Reading a two-helix grip on a repeat protein, one edit at a time

The target is the pentatricopeptide repeat-containing protein ELI1, chloroplastic-like, from Vitis vinifera, or possibly one domain of it. Pentatricopeptide repeat proteins are built from repeated pairs of helices, and many of them bind RNA.

Target sequence: MYAKCGKIDDACLVFVKTSEKDVALWNAMILGLAYHGDGSDSLAVFSQMERTGVQPNDVTFIGVLSACNHSGLVEEGRVQFSSMADKHGLSPKLEHCACMLDLLGRVGHLKEAYELVQNMEGGRTLLELGDR

The binder is a 76-residue minibinder, and this is where it starts.

Starting design: MSRERKEAARLLLRELLKALESLKERRRKGEISKRRARSRLKTIDRIAGEIAPPADSDDYREFDRKRERIEREIEE

Co-folded model of the target and the binder:
């Protein structure tokens, strides 16, 4: 008999069996796991997405960075945040930066968090949101 | 849309409902700021629309009602 890990296991089983998955299904699975599943499972789904050649978008990375943040995976978060521009040609937006600031702040890397904000589009706005 | 894709979308919408409940609870506990909650709500709503469940389905109507309720609660 299966041990249940909530309802995500049912969606995961059907997701695996769906033959052609568009970016929307990948994003929903990644985000669902990031918000109430195991962040490692979310990242594993993202790795599968990359292997299939479906292009990640900004929403994909909200899920990926949220998974890193939720699980405290600081090194993975750095790698994935850099890969947005370096590998996928995506510019980080405020939500991506907010996820990274939360992650870096939780592990006490505040100098790195400050530098990240200074080097980004909208960095001043994010600092102002943090003061609020 | 294939039968498999429709079933996956339906089950994933139910997971997005759980994400809405989690957001509501974190907001109630003060674990997430109003601005961050607003942004997360928008992301969940965008994904729900992109998986494109039938707009008049029971699951989508439940999602949409809950999203509206939580949006109002965040603004309180």
């Amino acid at each position: 008999m299966y041990a249940k890990c909530g309802k995500i296991d049912d969606a995961c089983l059907v997701f695996v069996k769906t033959s052609e998955k568009d970016v929307a299904l990948w994003n929903a699975m990644i985000l669902g796991l990031a918000y109430h599943g195991d962040g490692s499972d979310s990242l594993a789904v993202f790795s599968q997405m990359e292997r299939t050649g479906v292009q990640p978008n900004d929403v994909t990375f909200i899920g990926v960075l949220s998974a890193c943040n939720h699980s405290g995976l600081v090194e993975e978060g750095r790698v994935q945040f850099s890969s947005m521009a370096d590998k996928h040609g995506l510019s980080p937006k405020l939500e991506h930066c907010a996820c990274m600031l939360d992650l870096l702040g939780r592990v006490g890397h505040l100098k790195e968090a400050y530098e990240l904000v200074q080097n980004m589009e909208g960095g001043r706005t994010l600092l102002e949101l943090g003061d609020r | 849309m294939s039968r498999e894709r429709k079933e996956a979308a339906r089950l994933l919408l139910r997971e997005l409902l759980k994400a809405l409940e989690s957001l509501k609870e974190r907001r109630r506990k003060g674990e997430i700021s109003k601005r961050r909650a607003r942004s997360r709500l928008k992301t969940i709503d965008r994904i729900a629309g992109e998986i494109a469940p039938p707009a008049d389905s029971d699951d989508y109507r439940e999602f949409d009602r809950k999203r509206e309720r939580i949006e109002r609660e965040i603004e309180e």

In the modelled complex, two binder helices lie against the target. On helix 1, Glu4 and Arg5 reach the target's Ser19 and Asp22, while Leu11 and Leu12 rest on a nonpolar patch that includes the target's Ala11, Val14, Ala28 and Met29. On helix 2, Ile44 and Ile47 cover the target's Tyr35, Leu31 and Val59, while Arg36 and Arg46 pair with the target's Asp102 and Asp58. Structures and effects here are all computed: each effect is a structure prediction model's judgment of the interface, and no experiment has confirmed any of them. Each mutant is compared with the reference, meaning the best design so far.

What happens if two neighbors near the start of helix 1 change together, Glu4Tyr and Arg5His?

Prediction: affinity is much lower, and the reference stays. In the reference, the side chain of Glu4 hydrogen-bonds to the backbone of the target's Ser19, and Arg5 forms a salt bridge with the target's Asp22 while resting on Leu25. The model cannot place the mutant reliably, so its new contacts can't be read. Losing Arg5's full positive charge beside Asp22 is a likely cost, but the two edits are not separated.

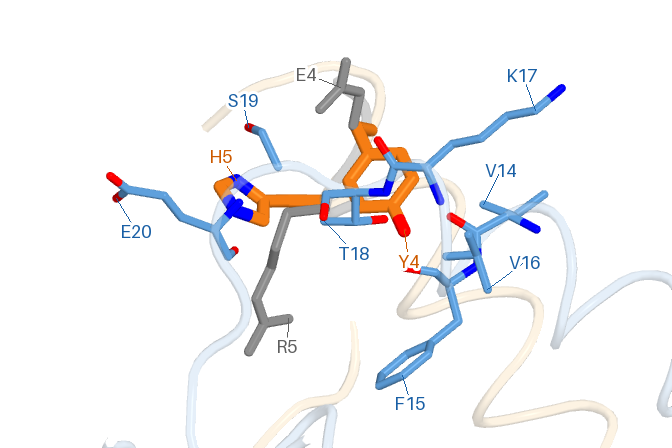
Close-up of Glu4Tyr and Arg5His laid onto the earlier design's pose, with old side chains gray, new ones orange and target residues blue, among them Thr18 and Ser19. Dashes in these pictures mark polar contacts in a single prediction; the text follows the consensus of the predictions, so the two can differ.

What if Leu12Glu on helix 1 is combined with Arg40Ile on helix 2?

Prediction: this pair is strongly disfavored by the calculation, so the reference is unchanged. Leu12 sits against the target's Ala11, Ala28 and Met29, and Arg40 lies along the target's Tyr35. Again the model finds no dependable placement for the mutant. A charged Glu probably suits that nonpolar patch poorly, though Arg40Ile may contribute too.

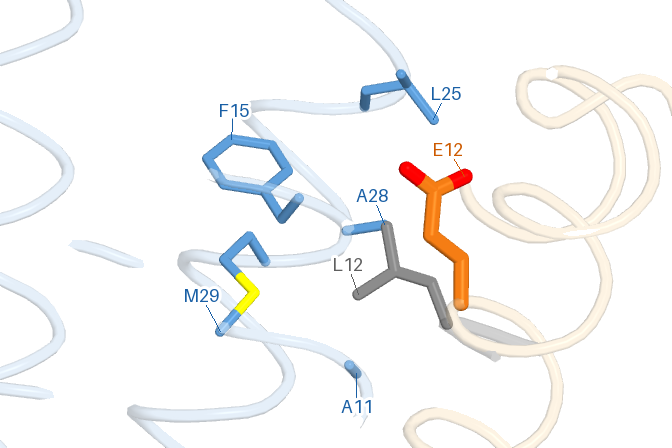
Close-up of Leu12Glu laid onto the earlier design's pose, with the target's Ala11, Ala28 and Met29.

Can a long, charged side chain replace a small one on helix 2, as in Ser39Arg?

Prediction: no gain here; predicted affinity is lower and the edit is dropped. Ser39 only grazes the target's Glu95. Arg39 rests on the target's Ala98, but Arg36 gives up its own contact with that same residue. The new side chain may simply be displacing a neighbor, with no salt bridge to Glu95 to show for its charge.

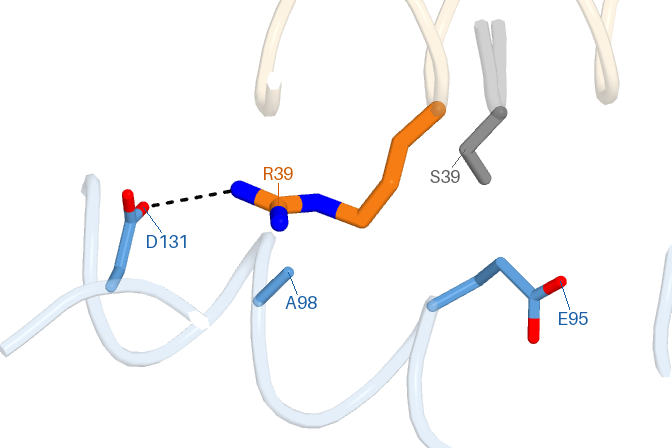
Close-up of Ser39Arg, with the target's Glu95, Ala98 and Asp131.

Does a larger, aromatic side chain suit the middle of helix 1, in Leu11Phe?

Prediction: the edit is disfavored by the calculation, and the reference holds. Leu11 touches the target's Ala11 and Val14. Phe11 keeps both and adds Asp10, yet Glu15 loses its packing against the target's Ile8. The extra bulk may be crowding this stretch.

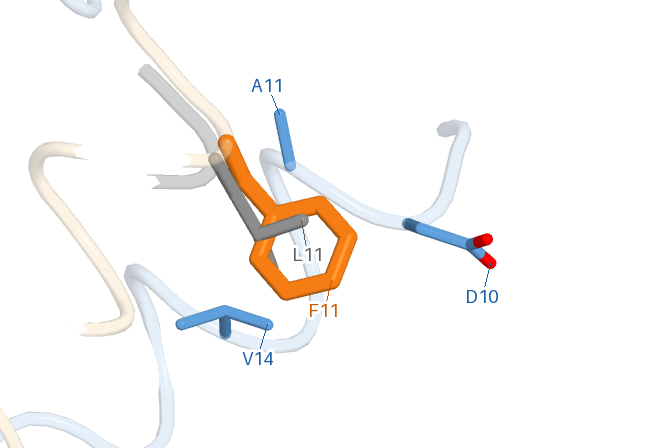
Close-up of Leu11Phe, with the target's Asp10, Ala11 and Val14.

What does the same kind of swap do on helix 2, with Ile47Phe?

Prediction: predicted affinity is higher, and this mutant becomes the reference. Ile47 covers the target's Asn27, Ala28, Leu31 and Val59; Phe47 lets go of Ala28 and reaches Ile62 and Gly63. Nearby, Arg46 gains a salt bridge with the target's Glu95 but no longer packs on Val59, and Thr43 loses Ile62. With contacts both won and lost, the cause of the gain stays open.

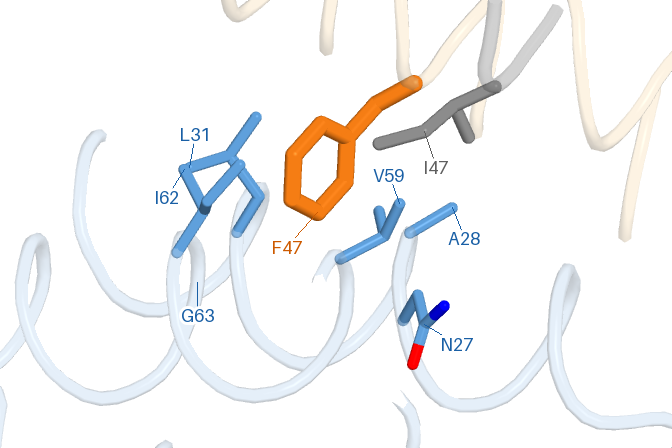
Close-up of Ile47Phe, with the target's Asn27, Leu31, Val59, Ile62 and Gly63.

Can an edit matter where the binder doesn't meet the target, as with Arg14Leu on helix 1?

Prediction: yes, it is favored by the calculation and carried forward. Neither Arg14 nor Leu14 makes a steady contact with the target, and no other contact change accompanies the edit. The interface therefore doesn't explain the gain.

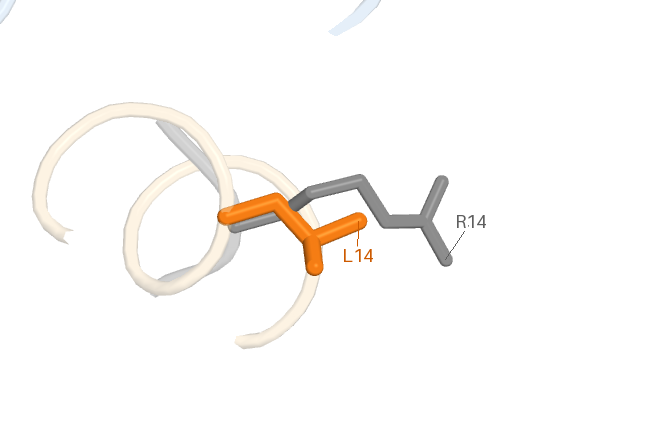
Close-up of Arg14Leu, where no target residue is close enough to be drawn.

Now that position 47 holds Phe, what does a small polar residue do there, in Phe47Ser?

Prediction: predicted affinity rises again, and Ser47 enters the reference. Phe47's broad contact shrinks to a light touch on the target's Asn27, Ala28 and Leu31. Arg36 regains Ala98 and Thr43 regains Ile62, while Arg46 loses its salt bridge with Glu95. It seems that a bulky side chain isn't required here, and that a small one may leave its neighbors more room.

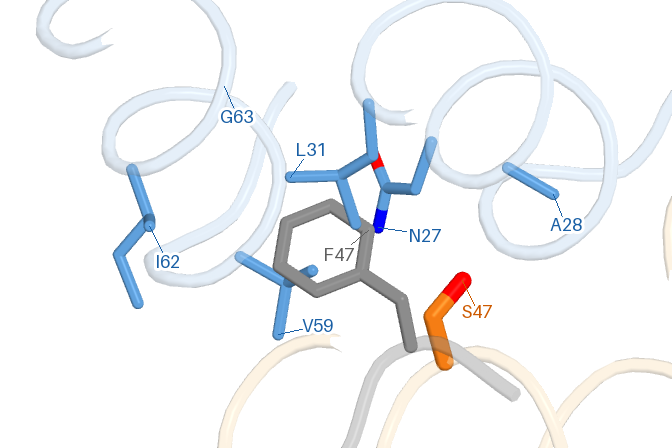
Close-up of Phe47Ser, with the target's Asn27, Ala28, Leu31, Val59, Ile62 and Gly63.

What if the charge at a salt bridge is reversed, with Arg36Glu on helix 2?

Prediction: predicted affinity is lower, so Arg36 stays in the reference. Arg36 pairs with the target's Asp102 and packs on Ala98. Glu36 instead brings a second negative charge close to Asp102. It does find a new partner in the target's Arg106, and Glu4 gains hydrogen bonds to Ser19, but these don't appear to make up for the likely repulsion.

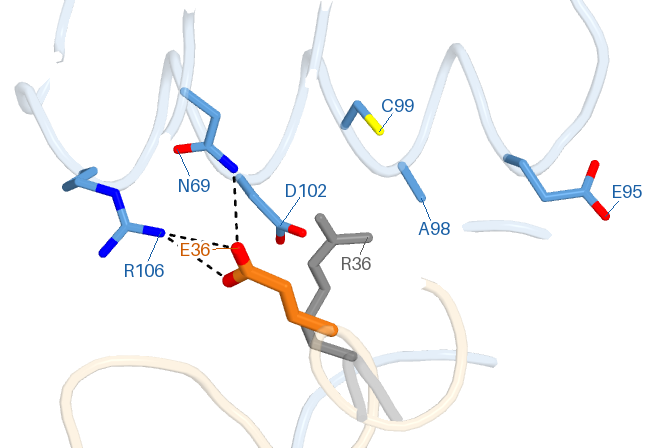
Close-up of Arg36Glu, with the target's Ala98, Asp102 and Arg106.

What if helix 1 gets smaller at one position and greasier at another, with Leu11Ala and Glu15Leu together?

Prediction: the pair is favored by the calculation and becomes part of the reference. Ala11 still touches the target's Ala11 and Val14, giving up only Asp10. Glu15 had packed on the target's Lys7 and Ile8 and hydrogen-bonded with Ile8 and His36; Leu15 trades this for packing on Ile8, Ala11, Met29 and Gly32. A nonpolar side chain plausibly suits that mostly nonpolar surface, but neither edit is tested alone.

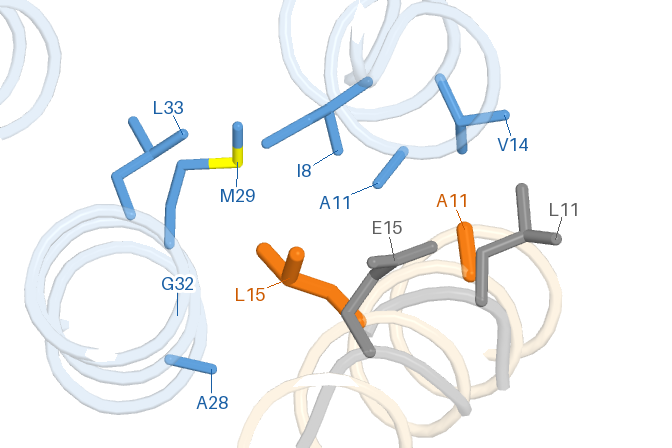
Close-up of Leu11Ala and Glu15Leu, with the target's Ile8, Ala11, Val14, Met29 and Gly32.

How does a charge reversal fare near the end of the helix 2 contact, in Glu50Lys?

Prediction: this mutant has lower predicted affinity, and the reference stands. Glu50 lightly touches the target's Ala24, Asn27 and Val59, and Lys50 grazes only Ala24. Farther away, Arg46 loses its salt bridge with Asp58, while Arg40 gains one with Asp102. Such mixed changes don't settle the cause.

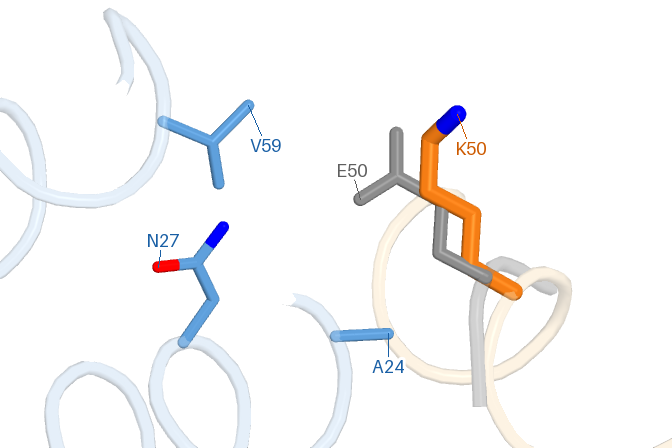
Close-up of Glu50Lys, with the target's Ala24, Asn27 and Val59.

Does it matter which positive residue opens helix 2, in Arg35Lys?

Prediction: hardly; predicted affinity is about the same, and Arg35 is kept. Both side chains hydrogen-bond to the backbone of the target's Glu128 and pack on that residue, with Lys35 also touching Asp131. Keeping the charge probably keeps the interaction much as it was.

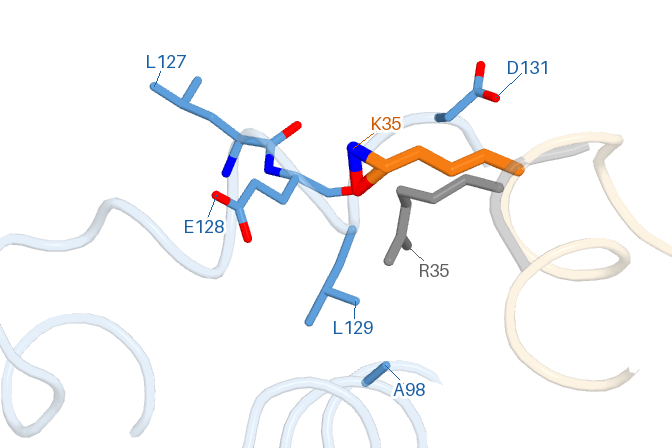
Close-up of Arg35Lys, with the target's Glu128, Leu129 and Asp131.

Can a nonpolar position on helix 2 take a charge, as in Ile44Arg?

Prediction: the calculation disfavors it strongly, and the edit is rejected. Ile44 packs on the target's Tyr35. Arg44 still does, and adds Leu31 along with a hydrogen bond to Leu31's backbone. Yet Lys18 and Ser22 both lose their contacts with the target's His36, and Ala19 moves from Tyr35 to Gly32. A long, charged side chain seems to disturb the fit around it, so more contacts at one residue don't mean a better interface.

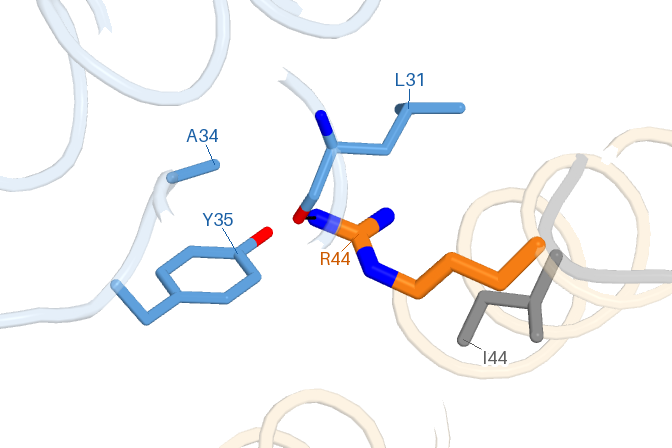
Close-up of Ile44Arg, with the target's Leu31, Ala34 and Tyr35.

Position 47 now carries a small, neutral Ser; what about a negative charge, in Ser47Asp?

Prediction: predicted affinity is far lower, and Ser47 remains. Ser47 sits lightly by the target's Asn27, Ala28 and Leu31. The model can't settle on a pose for the mutant, so there are no new contacts to trust. The added charge, close to nonpolar residues, is the likely problem.

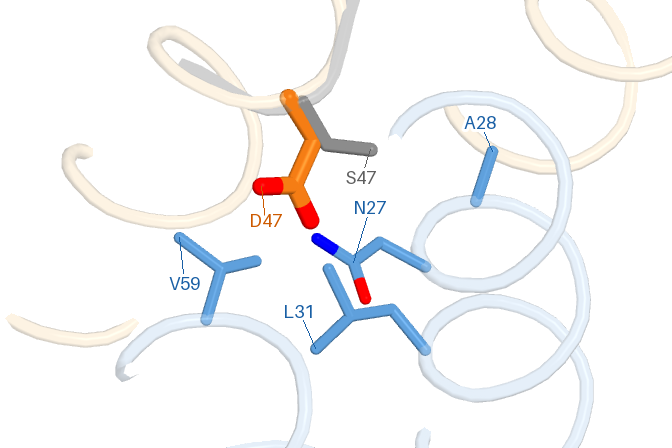
Close-up of Ser47Asp laid onto the earlier design's pose, with the target's Asn27, Ala28, Leu31 and Val59.

If the charge at position 36 is removed rather than reversed, in Arg36Ala, what changes?

Prediction: the mutant is disfavored by the calculation, leaving the reference in place. Arg36 packs on the target's Asp102 and forms a salt bridge with it; Ala36 only brushes past. Together with Arg36Glu, this suggests that the positive charge itself is useful here.

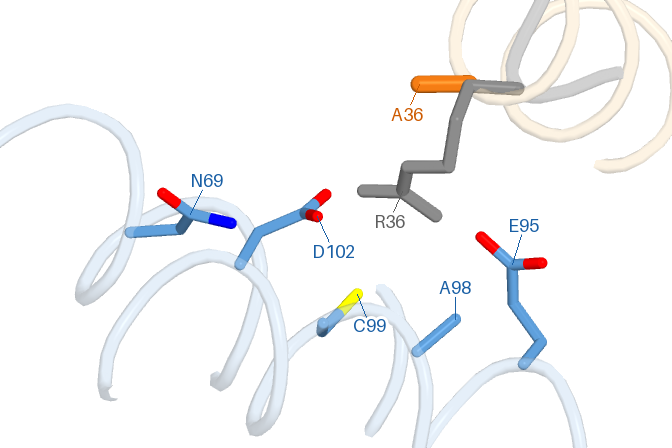
Close-up of Arg36Ala, with the target's Ala98 and Asp102.

What do Ser22Thr on helix 1 and Arg46Ser on helix 2 do as a pair?

Prediction: there is no real change, and the reference is retained. Thr22 keeps Ser22's hydrogen bond to the target's His36. Arg46 had a salt bridge with Asp58 and packed on Val59, whereas Ser46 has no steady contact with the target. That loss comes at little net cost, but with two edits at once, opposing effects could be hidden.

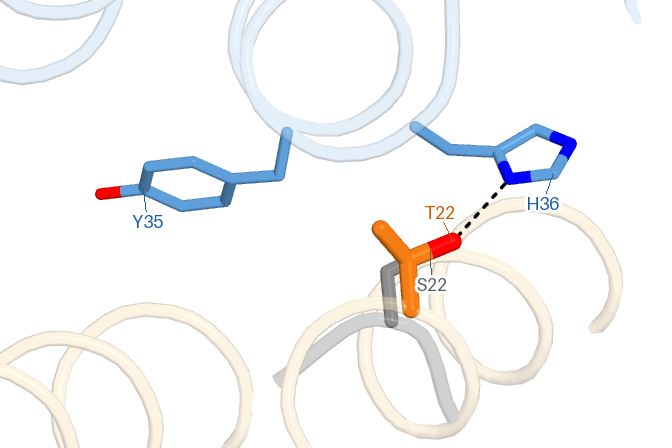
Close-up of Ser22Thr, with the target's Tyr35 and His36.

Is there room for a charge deeper along helix 1, in Leu16Glu?

Prediction: predicted affinity is lower, so Leu16 stays. Leu16 packs on the target's Ala28, which Glu16 merely skims. The binder's Ala11 also loses its packing on the target's Ala11, and Ser22 its hydrogen bond to His36. Charge is probably a poor match for the nonpolar Ala28.

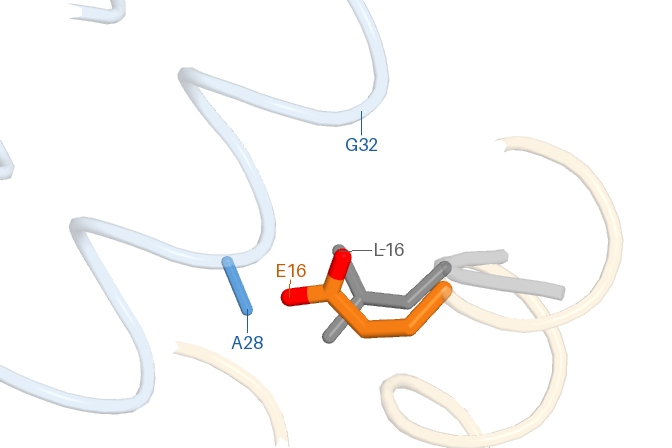
Close-up of Leu16Glu, with the target's Ala28 and Gly32.

What does a negative charge do at position 22 of helix 1, in Ser22Asp?

Prediction: the calculation sees essentially no difference, and the reference is unchanged. Ser22 hydrogen-bonds to the target's His36; Asp22 in the binder only grazes His36 and Tyr35. The predicted interface apparently doesn't depend much on that hydrogen bond.

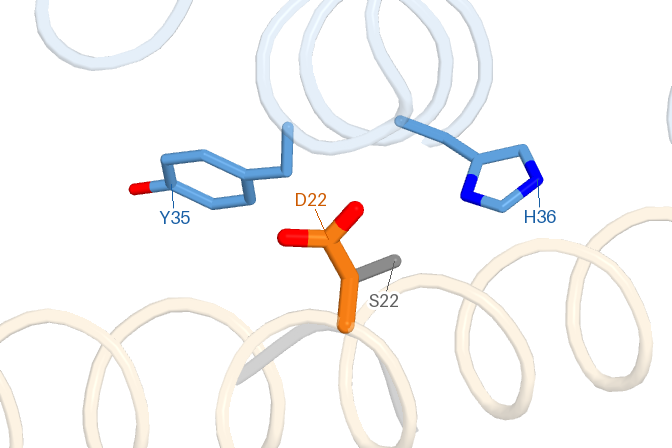
Close-up of Ser22Asp, with the target's Tyr35 and His36.

And if position 35 on helix 2 loses its charge altogether, in Arg35Asn?

Prediction: predicted affinity is about level, and Arg35 is kept. Arg35 holds the backbone of the target's Glu128, while Asn35 hydrogen-bonds to the backbone of Asp131 instead. Ser39 also picks up a hydrogen bond to Glu95. A polar side chain that finds another partner may be enough here.

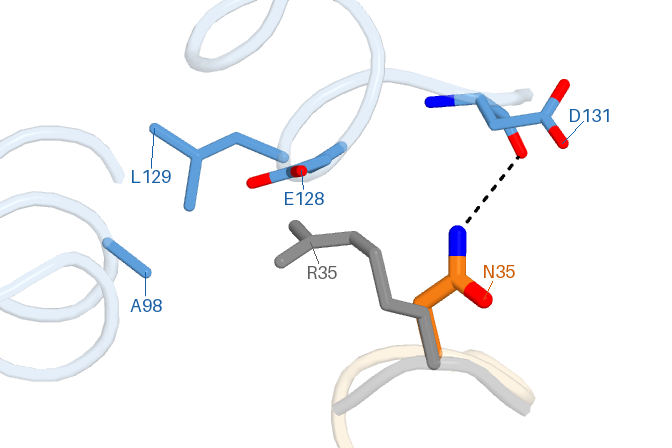
Close-up of Arg35Asn, with the target's Glu128, Leu129 and Asp131.

The best design overall is therefore the reference as it now stands, the start plus Leu11Ala, Arg14Leu, Glu15Leu and Ile47Ser. Its predicted affinity is far higher than the starting design's, and the model is confident of its interface.

Final design: MSRERKEAARALLLLLLKALESLKERRRKGEISKRRARSRLKTIDRSAGEIAPPADSDDYREFDRKRERIEREIEE

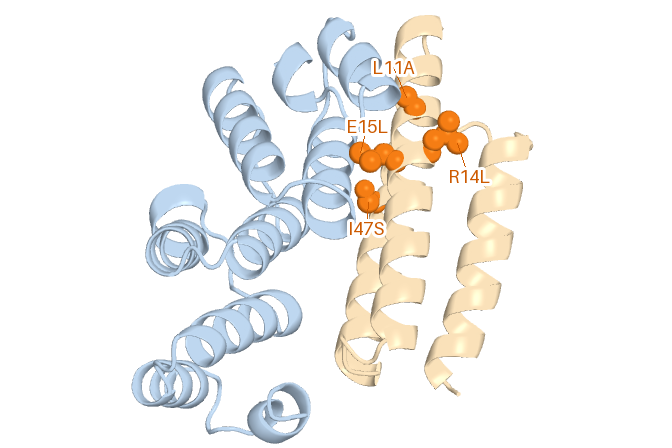
The whole final complex, with the target pale blue, the binder pale orange and the side chains that differ from the start shown as orange spheres.

What does this target want from a binder? Along helix 1, the predictions favor nonpolar side chains facing the target's Ala11, Ala28 and Met29. Leu16 is better than Glu, and Leu12 and Leu15 fit the same pattern, though both were tested only in pairs. Position 11 seems to prefer something small: Phe is disfavored, and Ala is favored alongside Leu15. Glu4 and Arg5 look worth keeping for Ser19 and Asp22, but their separate roles are unknown.

On helix 2, position 36 wants a positive side chain for Asp102, since both Glu and Ala are disfavored. Position 44 wants a nonpolar one beside Tyr35, not Arg. Position 47 does best with small, neutral Ser and very poorly with Asp. Arg at 39 and Lys at 50 are best avoided. Positions 22 and 35 tolerate change, and Arg46 may matter less than its salt bridge suggests. Leu14 is favored for reasons the contacts don't show. Above all, the predictions favor matching side chains to their surroundings over collecting contacts.